Improving a nanobody against a bacterial peroxiredoxin, one candidate at a time

The target is a peroxiredoxin from Micrococcaceae, a member of a family of enzymes that break down peroxides. The binder is a nanobody, a single antibody domain that mostly grips through three loops, CDR1, CDR2 and CDR3. Every structure and every outcome described here is computed, not measured in a laboratory. Residues are numbered sequentially along each chain, not by an antibody scheme.

Target sequence: MVTGSSLPAPAAGQHAPAFALSNQYGELIESSAMGEDAFFLVFYPFAFSAVCGSELEELQKIHSEFTAQGVRILGISVDHKFALRTYAEQIHCGFDLLADFWPHGAVAKRYGAFNLESGAATRNTFLIQGERIIDSFSSPIHQARAITRYRQALELLK

Starting nanobody: QVKLEESGGGLVQAGGSLRLSCAASERTVLEGDMAWFRQAPGAEREFVAVIKGLRGRTYYADSVKGRFTISRDNAKVTVYLQMNNLKREDTAVYFCAVGRWGTRVREPEYIRYWGQGTQVTVSS

Predicted structure:
């Protein structure tokens, strides 16, 4: 019986696994098309849970602080793009939410951010630039990741 | 609704220069990839140059590399195309374009917003 993630999460300094996923609008978002911008790749279990909603809303509120420093935010879950579109509208999320729907959780698995027992992504965040992991952090499934930890990660880019 | 307004086109002799401008109505375009495309009569729209993302890395079609420079003024929400050493082959309608960050904006189908176009004519 398989328990937990299928692969270890990539560590700081290691290559960031490539991805090509639809956002909530059906646009293909590709890691190879990111240019020199750094971005947070924010895994979360499912749309419409209270913890996920409050986390993403808080990130949206401070999104301009990140973009002012040349940093983007990408959310990623196993939900289908249609669910993510409704979700983004409901929580007023302006950044992309990527659908790791099919093959189910394939990108989450490559990032060591997939729980094989629940069939959902974990709460792992990766800061990525130039196809490398700059920083990573996580929280338990029932606990939001702290905004201060995101700001600490930003300091690594200075 | 995002509006893109190009200016600076016209008639110029081969070897000459022109500077195109594209003013955007919404600051949100600065979060995307801003590009120039061109279309000669009877041809498909082709990629010319792009300034990508918040850090502004630039990329050019091989046919214009070294002669054209894309730049951006964030305060004016304006992207520019400085075209030097113009050739007759550069004659086309030039379009300002905006695509979403993280997409293949070199391909027209990934462009969200198009300007109306401005004519550039290079005479011999």
């Amino acid at each position: 019986m398989v328990t937990g993630s299928s692969l270890p999460a990539p560590a700081a300094g290691q290559h960031a696994p490539a991805f090509a996923l639809s956002n909530q609008y059906g646009e293909l978002i590709e890691s190879s098309a990111m240019g020199e911008d750094a971005f947070f790749l924010v895994f979360y279990p499912f749309a419409f849970s209270a913890v996920c909603g409050s986390e993403l809303e808080e990130l949206q509120k401070i999104h301009s602080e990140f973009t002012a420093q040349g940093v983007r935010i990408l959310g990623i879950s196993v939900d289908h793009k249609f669910a993510l579109r409704t979700y983004a509208e409901q929580i007023h999320c302006g950044f992309d939410l990527l659908a790791d729907f099919w093959p189910h959780g394939a990108v989450a698995k490559r990032y060591g951010a997939f729980n094989l027992e629940s069939g959902a992504a974990t709460r792992n965040t990766f800061l990525i630039q130039g196809e490398r992991i700059i920083d990573s952090f996580s929280s338990p499934i029932h606990q939001a990741r702290a905004i201060t930890r995101y700001r600490q990660a930003l300091e690594l880019l200075k | 609704q995002v509006k893109l307004e190009e200016s600076g086109g016209g008639l110029v002799q081969a070897g000459g220069s022109l500077r195109l401008s594209c003013a955007a109505s919404e600051r949100t375009v600065l979060e995307g990839d801003m590009a120039w495309f061109r279309q000669a009569p009877g041809a498909e729209r082709e990629f010319v140059a792009v300034i990508k993302g918040l850090r502004g890395r630039t990329y050019y079609a091989d046919s214009v590399k070294g002669r054209f420079t894309i730049s951006r003024d964030n305060a004016k929400v304006t992207v520019y195309l400085q075209m030097n050493n113009l050739k007759r082959e550069d004659t086309a309608v030039y379009f300002c374009a905006v695509g979403r960050w993280g997409t293949r904006v070199r391909e027209p189908e990934y462009i969200r917003y198009w300007g109306q176009g401005t004519q550039v004519t290079v005479s011999s």

The starting design sits on a patch of the target rich in acidic residues: Glu27, Glu30, Glu36, Asp37 and Asp96. In the binder's CDR3, Arg100 forms salt bridges with target Glu27 and Asp96, Arg104 pairs with Glu30, and Arg112 pairs with Glu27. Between them, binder Trp101 packs on target Met34, Asp37, Phe39, Arg72 and Leu74, while the backbone of binder Gly102 hydrogen-bonds to the backbone of Glu30. In CDR2, binder Lys52, Leu54, Arg55 and Arg57 cover target Ala33, Glu36, Asp37, Thr67, Gly70 and Arg72. CDR1 adds a hydrogen bond from the backbone of binder Glu31 to target Arg72.

The first candidate carries two CDR2 mutations, Lys52Arg and Leu54Tyr. Lys52 hydrogen-bonds to the backbone of target Ala33; Leu54 packs on target Asp37, Thr67, Gly70 and Arg72, and its backbone bonds to Asp37. The modelled interface deteriorates sharply, and the starting design remains the current lead. Neither new side chain settles into a dependable position, so the contacts cannot explain the loss.

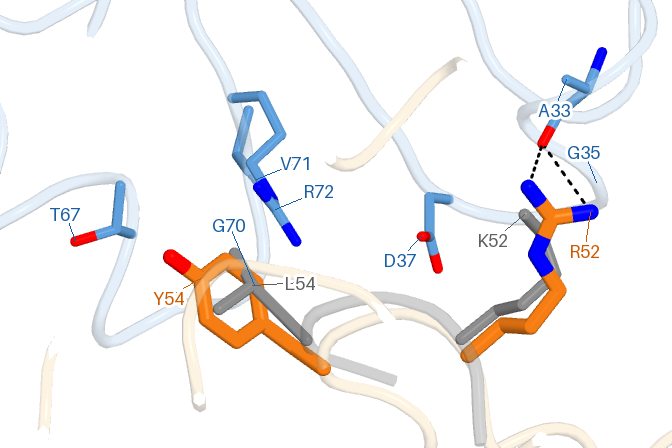
Lys52Arg and Leu54Tyr in close-up, with the old side chains gray, the new ones orange and target residues, including Ala33, Asp37, Thr67 and Arg72, blue. These views use one predicted model apiece and draw its polar contacts as dashes; the text goes by what most predictions agree on, which may be fewer bonds.

The next candidate makes Lys52Arg alone, again at the residue that bonds to the backbone of target Ala33. The modelled interaction gets weaker, though less severely than with the pair, and the lead stands. Arg52 keeps the bond to Ala33, but neighbouring binder Leu54 no longer packs on target Asp37. Arginine's larger head group may disturb that neighbour.

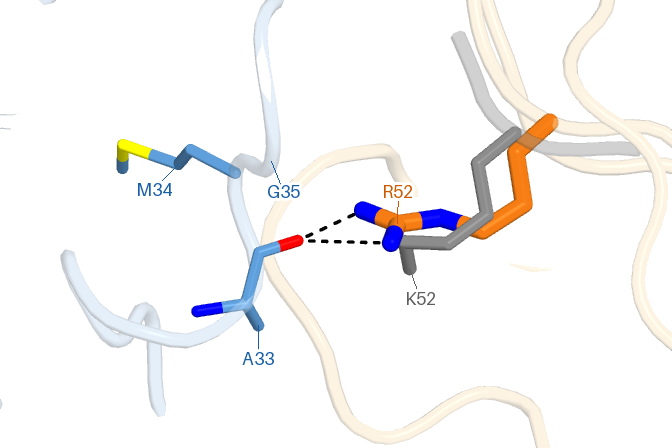
Lys52Arg beside target residues Ala33, Met34 and Gly35.

Now Lys52Arg is joined by Thr28Ser in CDR1 and Ile111Ala in CDR3. Binder Thr28 and Ile111 have no steady contact with the target. The modelled interface gets much worse, and the candidate is dropped. None of the three new residues is placed reliably. Since Lys52Arg alone costs less, the other two probably add to the damage, but the contacts do not show how.

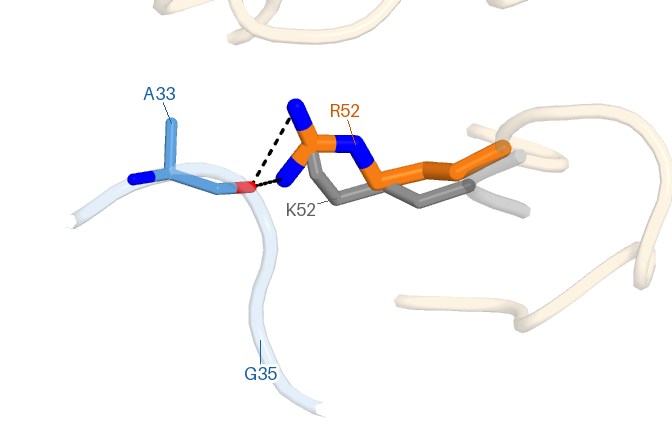
Lys52Arg, from the candidate that also carries Thr28Ser and Ile111Ala, near target Ala33 and Gly35.

Attention moves to CDR3 with Arg100Lys and Gly102Met. Arg100 packs on target Glu27 and forms salt bridges with Glu27 and Asp96; Gly102 makes the backbone pairing with Glu30. The modelled interaction weakens greatly, so the lead is unchanged. Neither replacement has a trustworthy position. Lysine keeps the positive charge, so the bulk that methionine adds may be the larger problem, but the pair cannot separate the two effects.

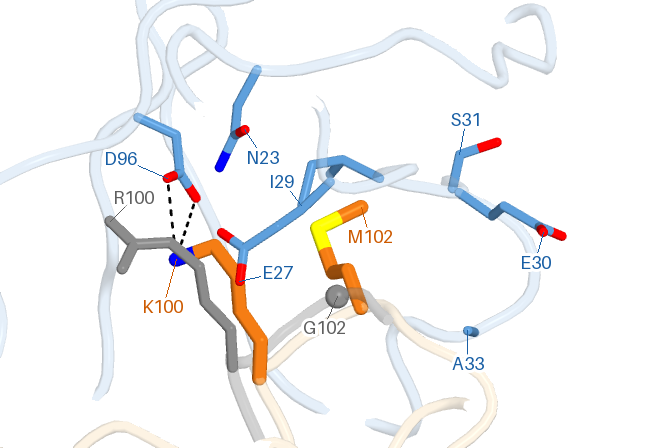
Arg100Lys and Gly102Met, with target residues including Glu27, Glu30 and Asp96.

Another candidate combines Glu31Asp in CDR1 with Gly102His in CDR3. Both original residues use their backbones, Glu31 to reach target Arg72 and Gly102 to reach Glu30. The modelled interface deteriorates badly, and the lead holds. The new residues have no clear placement, so no contacts can be compared. Histidine puts a ring where glycine had no side chain, which may crowd the site.

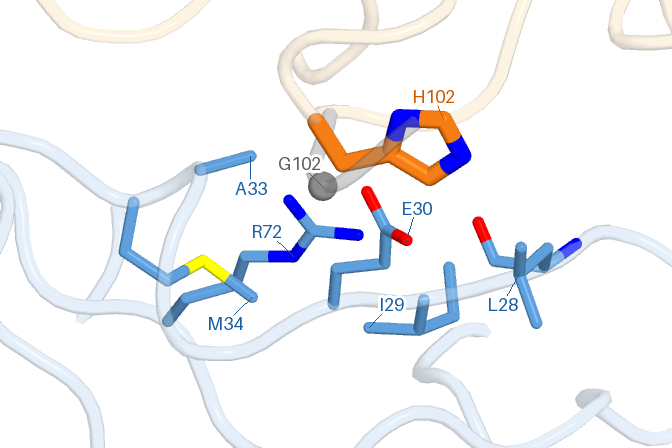
Gly102His, from the candidate that also carries Glu31Asp, near target residues including Ile29, Glu30 and Met34.

Gly102Arg is tried by itself, placing a positive charge where the binder's backbone pairs with acidic target Glu30. The predicted binding again falls a long way, and the mutation is not kept. The position of Arg102 is uncertain. With no second mutation to share the blame, this loss belongs to position 102; the likely reason is size, since the added charge should otherwise suit Glu30.

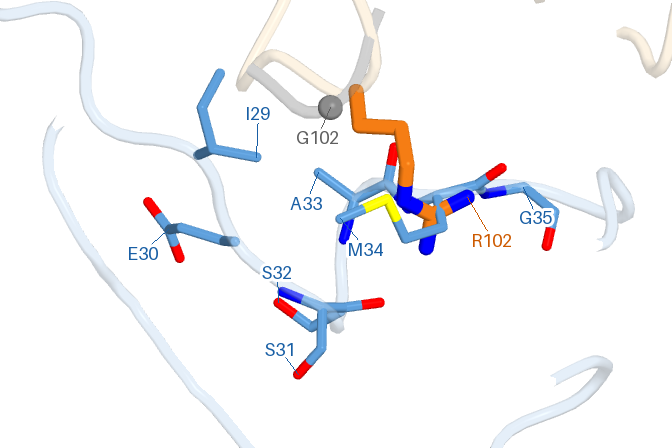
Gly102Arg laid onto the earlier design's pose, near target residues including Glu30, Ala33 and Met34.

Glu31Asp returns, this time with Gly102Glu. The positions are the same two that use their backbones to reach target Arg72 and Glu30. The modelled interaction becomes far weaker, leaving the lead in place. No reliable contacts emerge for either residue. A negative side chain facing target Glu30 would be expected to repel it, in addition to taking up space.

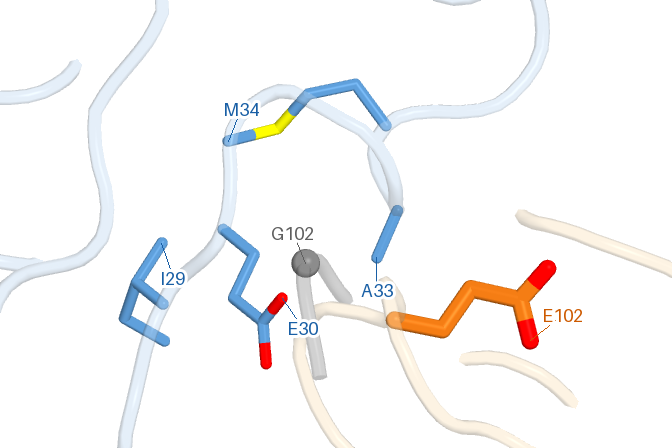
Gly102Glu, from the candidate that also carries Glu31Asp, laid onto the earlier design's pose near target Ile29, Glu30, Ala33 and Met34.

The following candidate pairs Gly53Ile in CDR2 with Gly102Trp in CDR3. Binder Gly53 only grazes target Asp37 and Arg72, while Gly102 holds its backbone bond to Glu30. The modelled interface suffers a large loss, and neither mutation is carried forward. Both new side chains lack a dependable pose. Each replaces a glycine with something bulky, a plausible cause that cannot be assigned to one site.

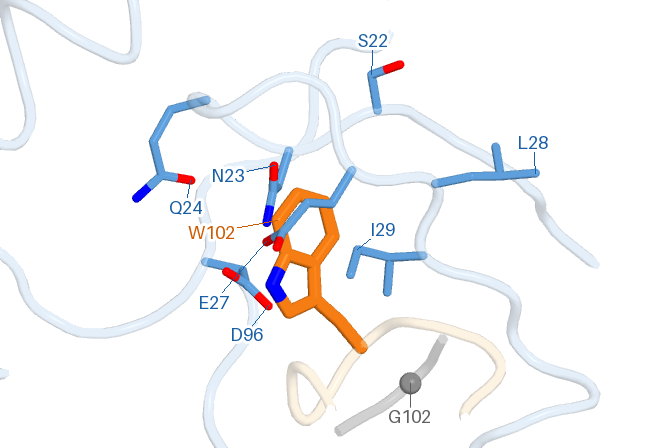
Gly102Trp, from the candidate that also carries Gly53Ile, laid onto the earlier design's pose near target residues including Glu27, Ile29 and Asp96.

Arg55His changes one CDR2 residue. Arg55 packs on target Glu36 and Asp37, its side chain hydrogen-bonds to the backbone of Glu36, and its own backbone bonds to Asp37. The modelled interaction gets weaker, plainly but not drastically, and the lead stays. His55 has no settled position. Histidine is shorter and usually carries less positive charge, so it may serve this acidic area less well.

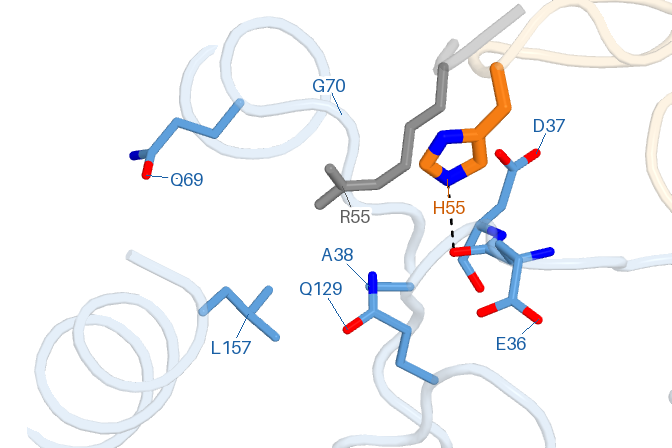
Arg55His, with target residues including Glu36, Asp37 and Gly70.

Arg100Tyr tests the CDR3 arginine that bridges target Glu27 and Asp96. The modelled interface worsens dramatically, and Arg100 is retained. Tyr100 cannot be placed with confidence. Tyrosine has no positive charge to offer two acidic partners, which probably accounts for much of the loss.

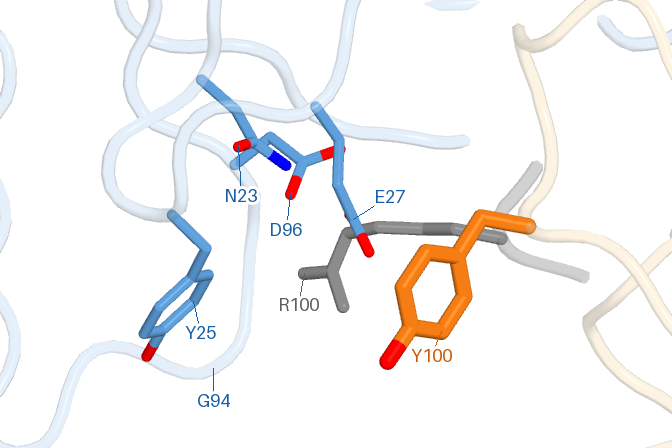
Arg100Tyr, with target residues including Tyr25, Glu27 and Asp96.

Trp101Ile and Gly102Pro come together. Trp101 packs across target Met34, Asp37, Phe39, Arg72 and Leu74 and hydrogen-bonds to the backbone of Met34; Gly102 pairs with Glu30. The modelled interaction drops steeply, and the lead is untouched. Neither new residue has a clear pose. Proline lacks the backbone hydrogen that glycine can donate and isoleucine lacks tryptophan's broad ring, so either change could be responsible.

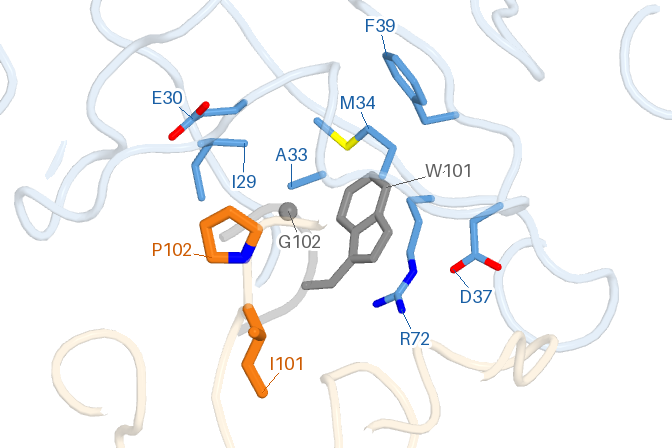
Trp101Ile and Gly102Pro laid onto the earlier design's pose, with target residues including Glu30, Met34, Phe39 and Arg72.

Met34Gln lies in CDR1, at a binder residue with no steady target contact. The modelled interface improves, and this candidate becomes the current lead. Gln34 still touches nothing on the target. Elsewhere, binder Lys52 now packs on target Ala33, while Arg55 gives up its bond to the backbone of Glu36. These mixed shifts do not clearly explain the gain.

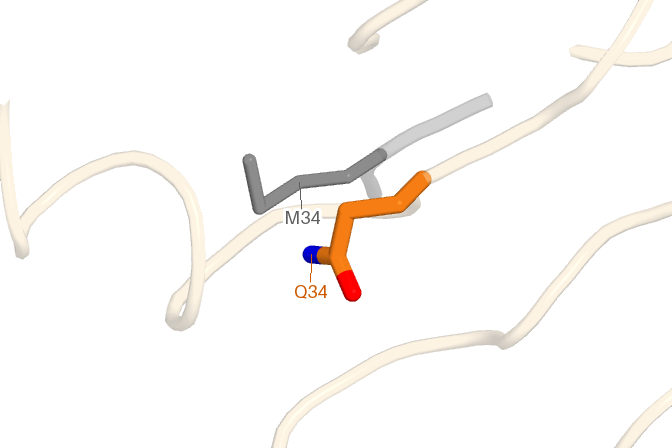
Met34Gln within the binder, where no target residue is close enough to be drawn.

From this lead, Gly102Trp is combined with Arg112Glu. Gly102 still pairs with target Glu30, and Arg112 forms a salt bridge with Glu27. The modelled interface deteriorates severely, so the lead keeps both original residues. The binder shifts: Trp102 packs on target Glu27 and Ile29, Glu112 has no steady contact, Lys52 loses Ala33, and Arg100 loses its salt bridge with Asp96. Placing Glu112 near acidic Glu27 likely hurts, though the two mutations cannot be separated.

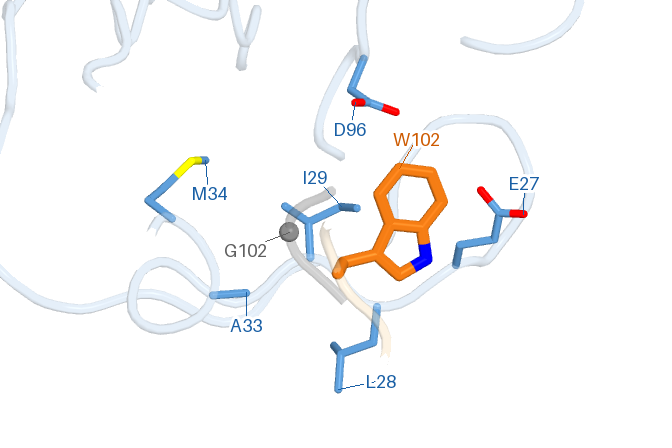
Gly102Trp, from the candidate that also carries Arg112Glu, with target residues including Glu27, Ile29 and Asp96.

Gly53Ala and Arg55His are next, both in CDR2. Gly53 barely meets target Asp37 and Arg72. In the current lead, Arg55 packs on Glu36 and Asp37, bonds to Asp37 through its backbone, and reaches the backbones of Gln69 and Gly70 with its side chain. The modelled interaction becomes much weaker, and the lead survives. Neither replacement is positioned reliably, so the contacts leave the cause open.

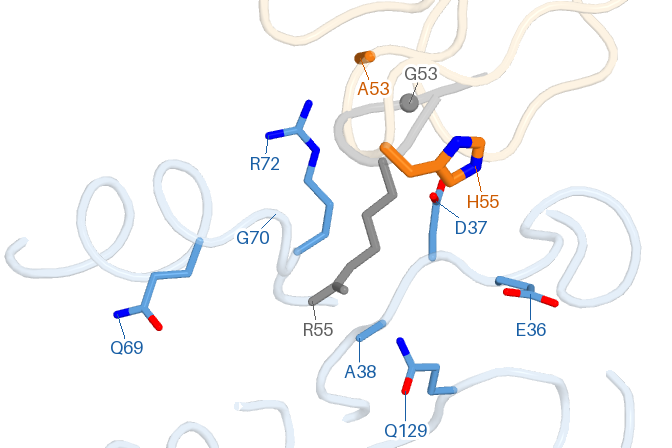
Gly53Ala and Arg55His, with target residues including Glu36, Asp37, Gln69 and Gly70.

Arg55His then appears with Arg112Asn, touching the same CDR2 contacts and the salt bridge to target Glu27. Again the modelled interface declines heavily, and the lead is kept. His55 holds on to Asp37 but loses Glu36, Gln69 and Gly70; Asn112 keeps only a hydrogen bond to Glu27. Binder Trp101 gains a bond to Asp37, yet Lys52 loses Ala33. Less positive charge against an acidic surface is a reasonable explanation.

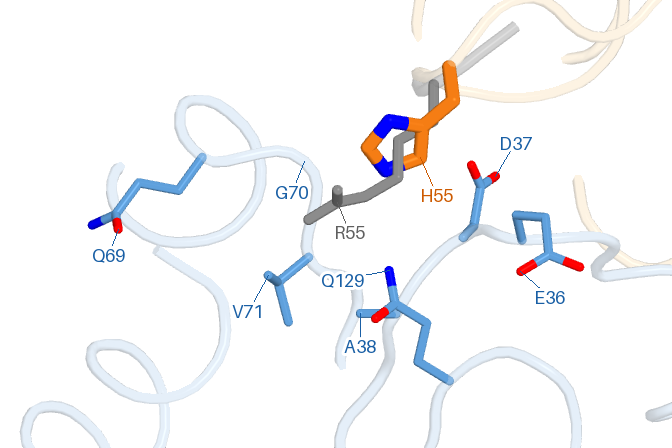
Arg55His, from the candidate that also carries Arg112Asn, with target residues including Glu36, Asp37, Gln69 and Gly70.

Lys52Arg is retested alone in the current lead, where Lys52 bonds to the backbone of target Ala33 and packs on Ala33 and Gly35. The modelled interaction gets weaker once more, and lysine stays. Arg52 keeps the bond but not the packing. Trp101 gains a bond to target Asp37, while Arg55 loses its bonds to Gln69 and Gly70, which may outweigh that gain.

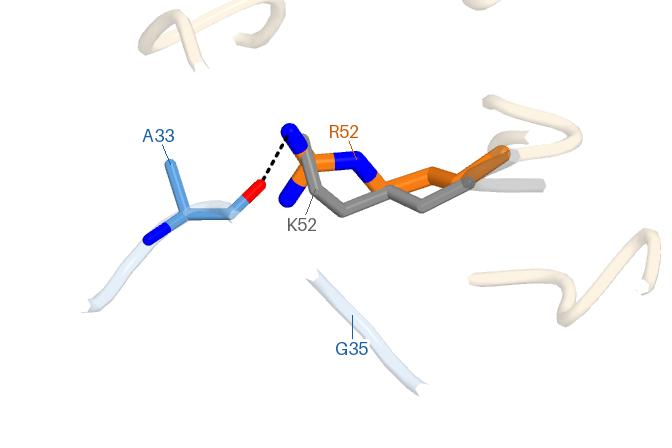
Lys52Arg in the Met34Gln background, near target Ala33 and Gly35.

Lys52Arg now comes with Gly32Asp in CDR1 and Arg55Gly in CDR2. Gly32 has no steady target contact; Lys52 and Arg55 have the contacts just described. The modelled interface improves, and all three mutations enter the new lead. Arg52 keeps its bond to Ala33 and adds a salt bridge with target Asp37, which binder Arg57 and Trp101 now also engage. Gly55 and Asp32 make no steady contact, Leu54 lets go of Asp37, and Arg100 loses its salt bridge with Glu27. Concentrating positive charge on Asp37 may help, but no single mutation can claim the gain.

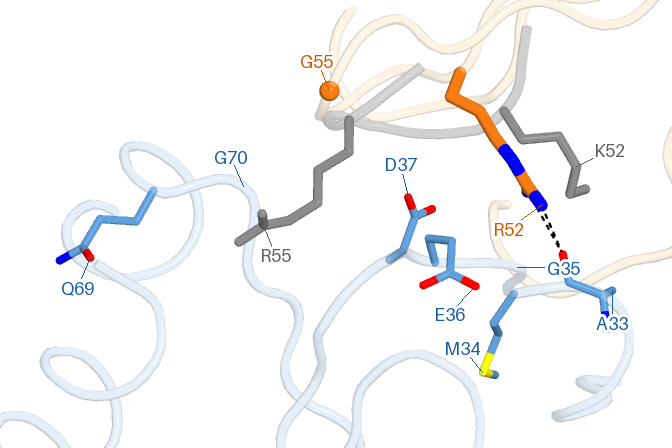
Lys52Arg and Arg55Gly, from the candidate that also carries Gly32Asp, with target residues including Ala33, Glu36, Asp37 and Gly70.

Leu54Tyr and Arg112Lys are introduced into this lead. Leu54 packs on target Thr67, Gly70 and Arg72; Arg112 pairs with Glu27. The modelled interaction gets stronger, and both mutations are carried forward. Tyr54 packs on the same three residues, while Lys112 merely skims Glu27. Elsewhere, Arg52 packs on Asp37, binder Tyr59 bonds to the backbone of Glu36, and Arg100 regains its salt bridge with Glu27. Tyrosine's ring can maintain the packing, but the pair's effects remain unseparated.

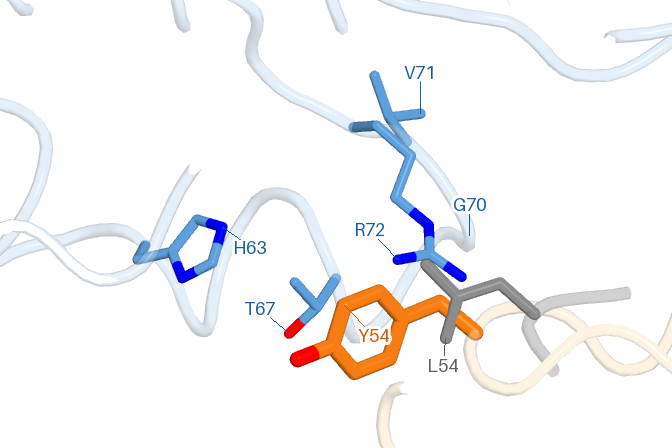
Leu54Tyr, from the candidate that also carries Arg112Lys, with target residues including Thr67, Gly70 and Arg72.

This last lead is the best design overall, predicted to be far better than the start. It carries Gly32Asp, Met34Gln, Lys52Arg, Leu54Tyr, Arg55Gly and Arg112Lys.

Best design: QVKLEESGGGLVQAGGSLRLSCAASERTVLEDDQAWFRQAPGAEREFVAVIRGYGGRTYYADSVKGRFTISRDNAKVTVYLQMNNLKREDTAVYFCAVGRWGTRVREPEYIKYWGQGTQVTVSS

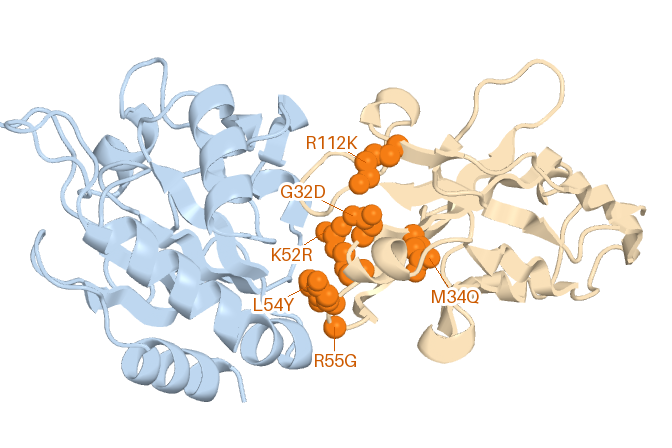
The whole final complex, with the target pale blue, the binder pale orange and the side chains that differ from the start shown as orange spheres.

What the predictions favor on this target is positive charge set against its acidic patch, around a tightly fitted CDR3. Binder position 100 appears to need arginine, facing target Glu27 and Asp96: tyrosine alone fares very badly, and lysine fails in a pair. Position 102 favors glycine. Every larger residue tried there accompanies a large loss, and arginine does so alone. Keeping Trp101 over Met34, Phe39 and Leu74, and Arg104 against Glu30, is sensible, although the first was changed only alongside Gly102 and the second never.

CDR2 depends more on context. At position 52, a positive side chain reaches Ala33; arginine is predicted to weaken the interface alone, yet belongs to the improved combination in which it also pairs with Asp37. Position 54 needs a side chain that packs on Thr67, Gly70 and Arg72, and tyrosine is favored only in the later background. At position 55, histidine is best avoided, while glycine is acceptable alongside the mutations at 32 and 52. At position 112, lysine is tolerated with Tyr54, whereas glutamate and asparagine appear only in losing pairs. Finally, Met34Gln helps by itself without touching the target, a reminder that contacts do not explain every predicted gain.